# Antibody variants against fumarate hydratase

The target, a sequence from an Enterobacterales fumarate hydratase: MDTDDQRREQVDQEVGCAVRRLIEENKAIDRDHLVAMLQLIQRDEAGTPREAALAAAAQLVALGK

The starting antibody Fv: VH: QVQLVQSGAEVKKPGSSVKVSCKASGGTFSNYLIGWVRQAPGQGLEWMGVIFPDYGLIDYPQRFQGRVTITADESTATAYMELRSLRSDDTAVYYCARSDIDFDTNEYSAYWGQGTLVTVSS VL: DIQMTQSPSSLSASVGDRVTITCRASDMVYRFLNWYQHKPGEAPKLLIYSADTLETGVPSRFSGSGSGTDFTLTINNLQPEDFATYYCQQDYDYPSSFGGGTKVEIK

The site is mostly helical, with a nonpolar patch of target Ala52, Ala53, Ala55, Ala56, Leu60 and Leu63 near charged residues such as Arg8, Asp12 and Arg31. Numbering is sequential along each chain. All structures and binding effects here are computed rather than measured. Each variant is compared with the baseline, the best design so far.

## Heavy-chain Ile101→Val

Heavy-chain Ile101, in CDR-H3, packs against target Ala52, Ala55 and Ala56. The valine variant is predicted to bind worse and is dropped. It yields no reliable binding geometry, so contacts cannot explain the loss, though alanines offer little reach to meet a shortened side chain.

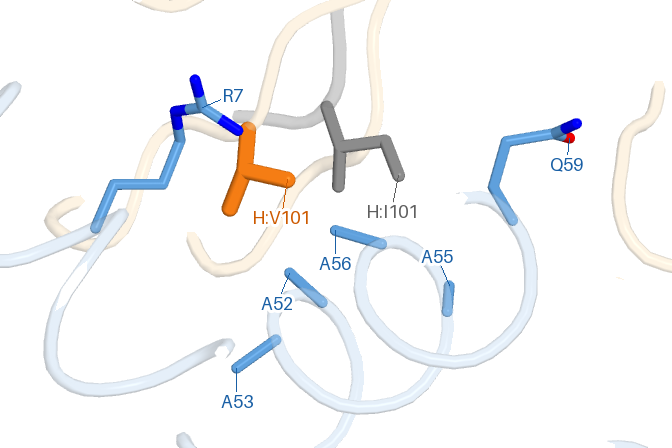
Heavy-chain Ile101→Val near target Ala52, Ala55 and Ala56, with the old side chain gray, the new one orange and target residues blue. Each close-up shows one of several predicted models, with close polar atoms joined by dashes; the text counts only contacts that most of the models share.

## Heavy-chain Asn31→Phe and Phe52→Gln

In CDR-H1, Asn31 hydrogen-bonds to the backbone of target Asp4; in CDR-H2, Phe52 lies against target Leu60 and Leu63. Following both replacements, the modelled complex is more stable and becomes the baseline.

Phe31 packs on target Val11 and Ala56, while Gln52 keeps only Leu63. Heavy-chain Ser30 loses its bond to Asp4, and heavy-chain Asp54 trades its salt bridge with target Arg8 for a backbone hydrogen bond. New nonpolar burial may outweigh these losses, but neither replacement is tested alone.

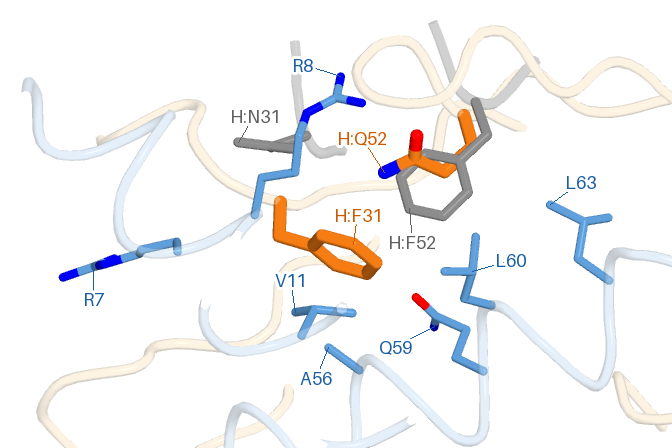
Heavy-chain Asn31→Phe and Phe52→Gln with target Val11, Ala56, Leu60 and Leu63.

## Heavy-chain Asp59→Ser

Asp59, in CDR-H2, only grazes target Leu63 and Lys65. After the replacement, predicted affinity is about the same, and the baseline stands. Serine still brushes Leu63, and the charge appears to matter little here.

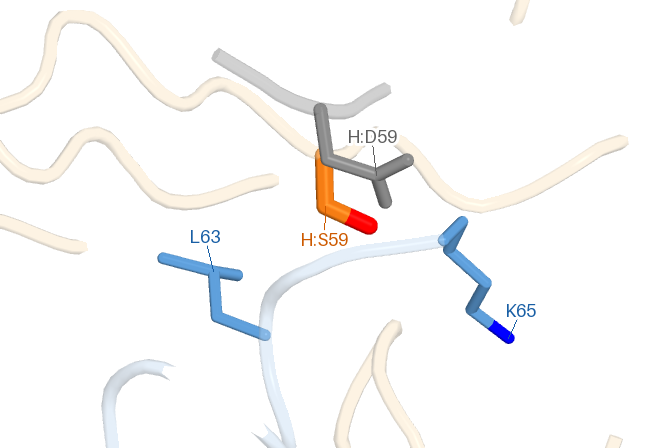
Heavy-chain Asp59→Ser beside target Leu63 and Lys65.

## Heavy-chain Phe31→Ser and Tyr55→Phe

Phe31 covers target Val11 and Ala56. Tyr55, in CDR-H2, packs on target Arg8 and Leu60 and hydrogen-bonds to Asp12 and the Arg8 backbone. This variant is predicted to bind worse and is set aside.

Ser31 merely skims target Gln59, and Phe55, lacking the hydroxyl, retains only Leu60. Heavy-chain Asp54 also loses its bond to Arg8. Either lost packing or lost hydrogen bonds could be responsible.

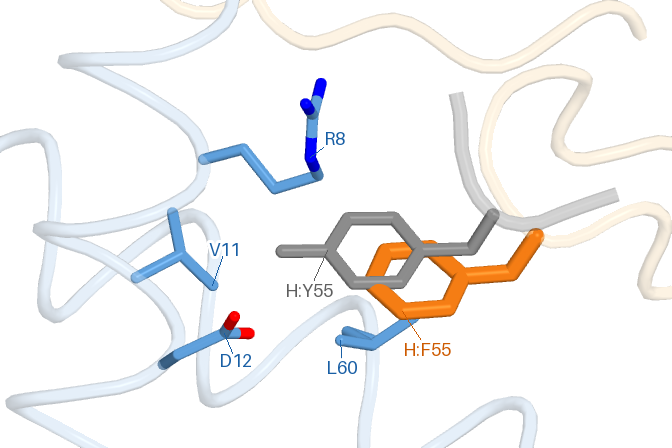
Heavy-chain Tyr55→Phe among target Arg8, Val11, Asp12 and Leu60.

## Heavy-chain Asp59→Asn

This replacement keeps the shape of Asp59, at the fringe of target Leu63 and Lys65, but removes its charge. The modelled complex is about equally stable, so aspartate stays. Asn59 just reaches Lys65; as with serine, the contact seems too marginal to count.

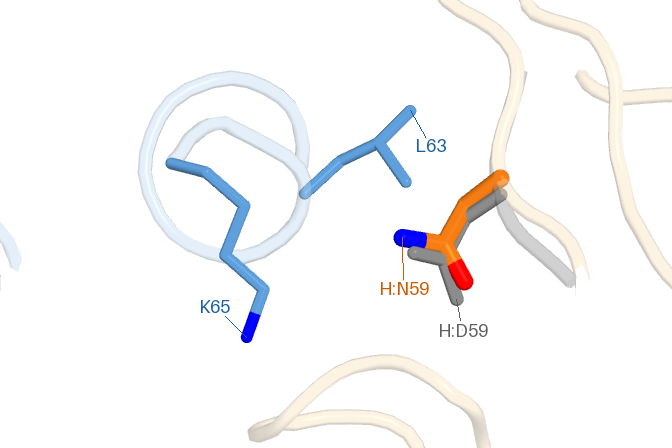
Heavy-chain Asp59→Asn beside target Leu63 and Lys65.

## Heavy-chain Ser30→Gly

Ser30, in CDR-H1, now makes only glancing contact with target Arg7. After the replacement, predicted affinity is higher, and glycine joins the baseline.

Gly30 touches Arg7 just as lightly, while the distant light-chain Asp93 gains packing on target Arg31. The local contacts do not explain the gain; glycine may let the loop settle more comfortably.

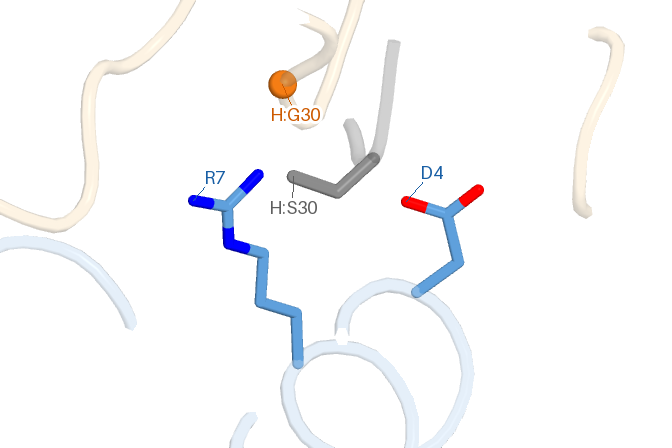
Heavy-chain Ser30→Gly near target Asp4 and Arg7.

## Heavy-chain Asp59→Trp with light-chain Phe32→Asn and Tyr92→Asn

Heavy-chain Asp59 grazes target Leu63. Light-chain Phe32, in CDR-L1, packs on target Val35, Gln39, Ala58 and Ala62. Light-chain Tyr92, in CDR-L3, packs on target Arg31, Val35 and Ala62 and hydrogen-bonds to Asp32. The variant is expected to bind worse and is not kept.

The antibody shifts on the target. Trp59 packs on Leu63, but Asn32 has no lasting contact and Asn92 only brushes Gln39. Stripping two rings from a largely nonpolar surface is the likely cost, although the three effects cannot be separated.

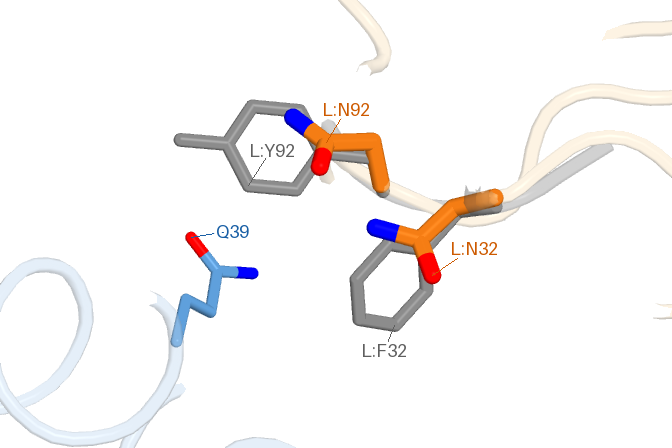
Light-chain Tyr92→Asn and Phe32→Asn near target Gln39, with the old binder laid onto the new pose.

## Heavy-chain Tyr108→His

Tyr108, in CDR-H3, lightly touches target Gln59. Following the replacement, the complex is predicted to be less stable, and tyrosine stays.

His108 has no consistent target contact. Among other rearrangements, heavy-chain Gln52 leaves target Leu63 and heavy-chain Phe103 leaves Ala56. A smaller, more polar ring may support the surrounding packing less well.

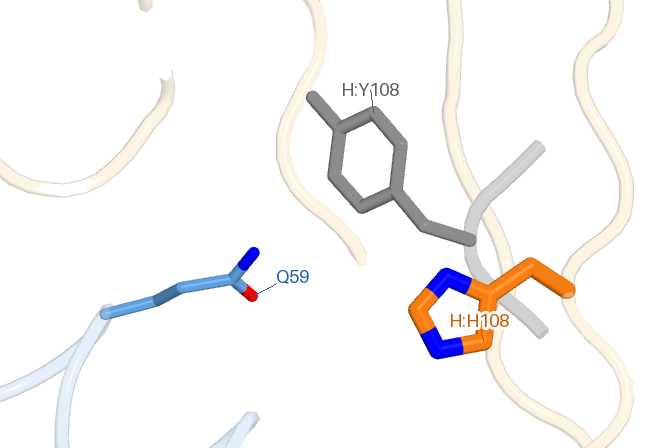
Heavy-chain Tyr108→His near target Gln59.

## Heavy-chain Ile101→Phe, Asp102→Gln and Phe103→His

In CDR-H3, Ile101 rests on target Ala52, Ala55 and Ala56, and Asp102 skims Ala52. Phe103 spans target Arg7, Val11, Ala52, Ala53 and Ala56. After these replacements, predicted affinity is far lower, and the baseline holds.

No dependable pose emerges, so the cause is uncertain. Phe101 may crowd the helix, or His103 may be too polar for the alanine patch.

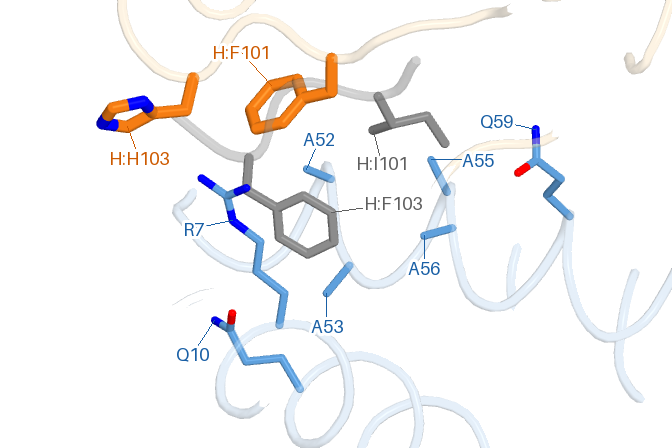
Heavy-chain Phe103→His and Ile101→Phe near target Arg7, Ala52 and Ala56, with the variant laid onto the earlier design's pose.

## Heavy-chain Phe29→Ser, Gly56→Asp and Ser99→Leu

The backbone of Phe29 (CDR-H1) hydrogen-bonds to target Arg7, Gly56 (CDR-H2) makes no steady contact, and Ser99 (CDR-H3) grazes target Gln59. The variant is predicted to bind better, and all three replacements carry forward.

Ser29 only brushes target Thr3, Asp4 and Arg7, and neither Asp56 nor Leu99 engages the target. However, heavy-chain Phe31 gains packing on Gln59 and Leu60, and heavy-chain Asp59 forms a salt bridge with target Lys65, while light-chain Asp93 loses its packing on Arg31. The benefit looks indirect, perhaps from repositioned loops, and belongs to the set as a whole.

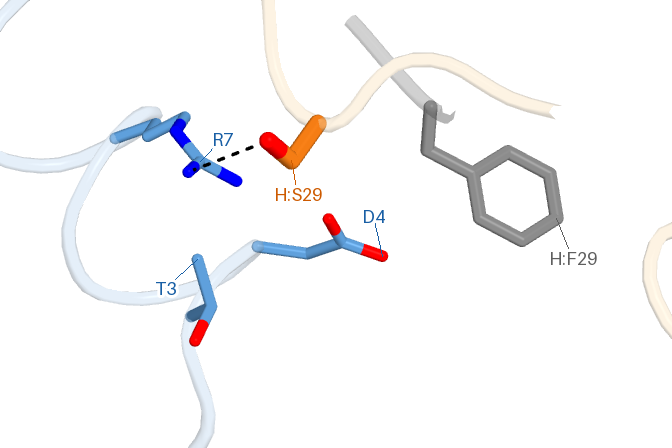
Heavy-chain Phe29→Ser near target Thr3, Asp4 and Arg7.

## Heavy-chain Asp54→Ser

Asp54, in CDR-H2, is now barely in contact with target Arg8. Following the replacement, the modelled complex is about as stable, so the baseline is unchanged. Ser54 bonds to Arg8 through its backbone, which may simply offset the lost charge attraction.

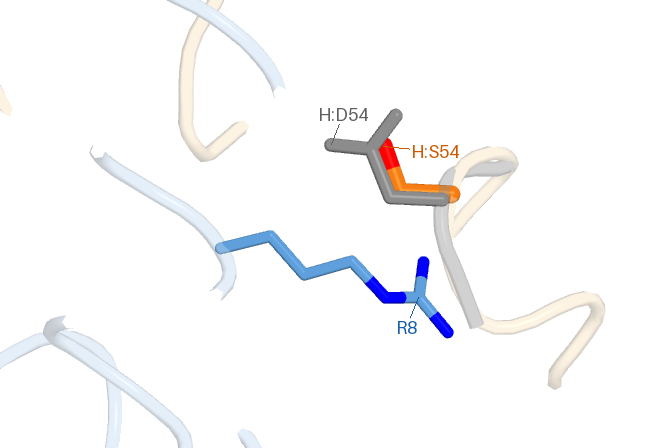
Heavy-chain Asp54→Ser beside target Arg8.

## Heavy-chain Tyr55→Ile

Tyr55 lies against target Arg8 and Leu60, bonding to Asp12 and the Arg8 backbone. With isoleucine, predicted affinity is far lower, and the variant is dropped.

Ile55 hardly reaches Leu60. Heavy-chain Asp54 regains its salt bridge with Arg8, but this apparently cannot replace tyrosine's ring and hydroxyl.

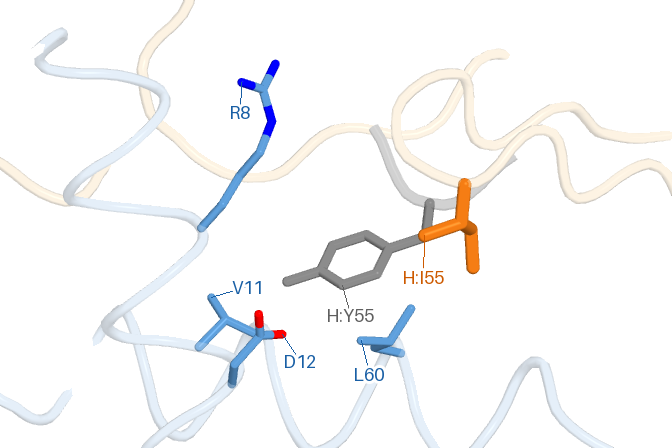
Heavy-chain Tyr55→Ile among target Arg8, Val11, Asp12 and Leu60.

## Heavy-chain Tyr55→Pro

Proline replaces the same link to target Arg8, Asp12 and Leu60. This variant is predicted to bind far worse, and tyrosine stays.

Pro55 packs only on Leu60, and heavy-chain Phe31 slips from target Gln59 and Leu60 to Val11. Phenylalanine, isoleucine and proline all forfeit the hydrogen bonds, which suggests that nonpolar contact alone is insufficient here.

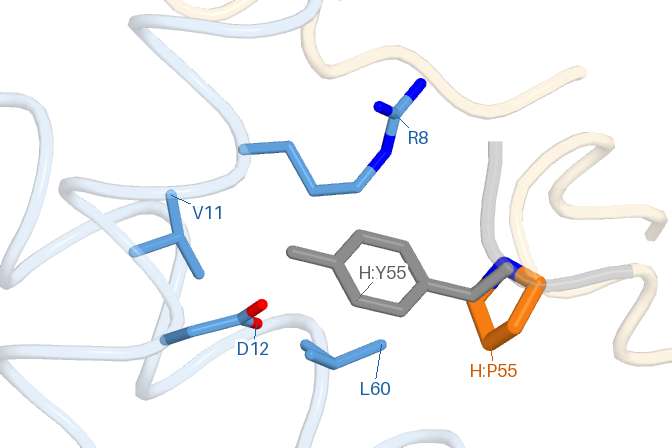
Heavy-chain Tyr55→Pro among target Arg8, Val11, Asp12 and Leu60.

## Light-chain Tyr30→Ala

Tyr30, in CDR-L1, loosely touches target Asp32, Ala36 and Gln39. Following the replacement, the modelled complex is more stable and becomes the baseline.

The Ala30 backbone hydrogen-bonds to Gln39, while light-chain Phe32 stops packing on that residue. Removing a bulky, poorly engaged ring probably lets the backbone approach.

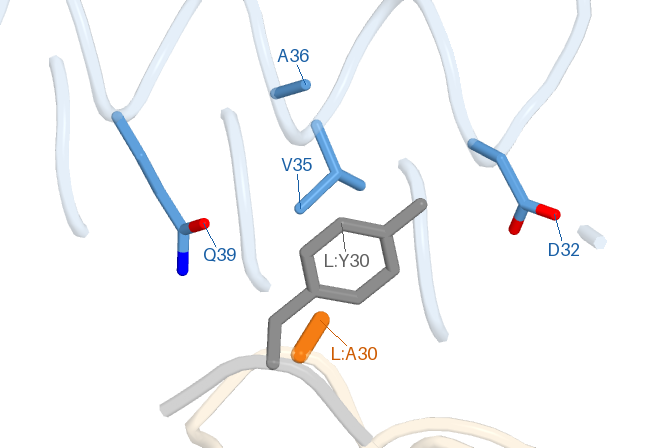
Light-chain Tyr30→Ala near target Asp32, Val35, Ala36 and Gln39.

## Heavy-chain Asp54→Ser and Tyr108→Trp

Asp54 grazes target Arg8, and Tyr108 now packs on target Ala55. After both replacements, predicted affinity is higher, and both are kept.

Ser54 bonds to Arg8 through backbone and side chain. Trp108 covers target Ala55, Ala56 and Gln59, while heavy-chain Ile101 gives up both alanines and Phe103 gives up Ala56. Since Asp54→Ser alone changes little on an earlier baseline, the larger ring is the likelier source of the gain, consistent with histidine's poorer result.

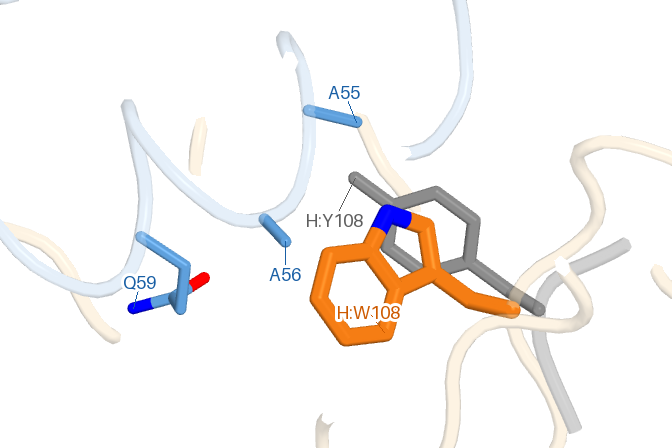
Heavy-chain Tyr108→Trp against target Ala55, Ala56 and Gln59.

## What the predictions favor

The best design overall has a confidently modelled interface and is predicted to bind far better than the start: VH: QVQLVQSGAEVKKPGSSVKVSCKASGGTSGFYLIGWVRQAPGQGLEWMGVIQPSYDLIDYPQRFQGRVTITADESTATAYMELRSLRSDDTAVYYCARLDIDFDTNEWSAYWGQGTLVTVSS VL: DIQMTQSPSSLSASVGDRVTITCRASDMVARFLNWYQHKPGEAPKLLIYSADTLETGVPSRFSGSGSGTDFTLTINNLQPEDFATYYCQQDYDYPSSFGGGTKVEIK

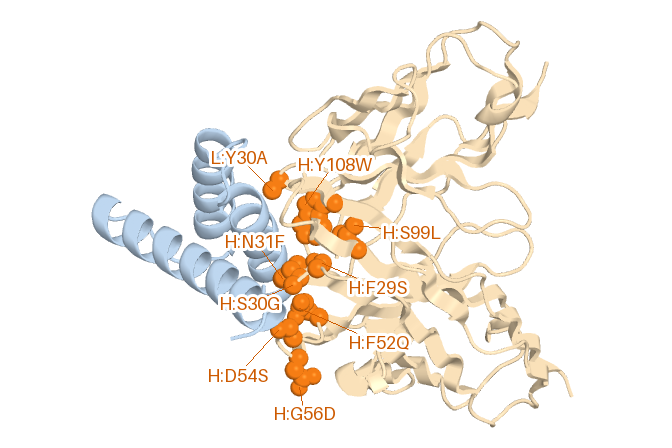
The final complex, with the target pale blue, the binder pale orange and side chains that differ from the start as orange spheres.

The predictions favor broad nonpolar coverage of the target from Ala52 to Leu60, supplied by heavy-chain Phe31, Ile101, Phe103 and Trp108. Heavy-chain position 55 has the clearest preference: tyrosine, which both packs and hydrogen-bonds to target Asp12. Light-chain Phe32 and Tyr92 supply rings around target Val35, though they are tested only in combination.

At the edges, small residues are favored at position 30 of both chains. Charge seems dispensable at heavy-chain 54, and at heavy-chain 59 before its salt bridge forms. The predictions argue against shortening heavy-chain Ile101, replacing heavy-chain Tyr55 with a purely nonpolar residue, or exchanging well-packed rings for small polar side chains unless other packing compensates.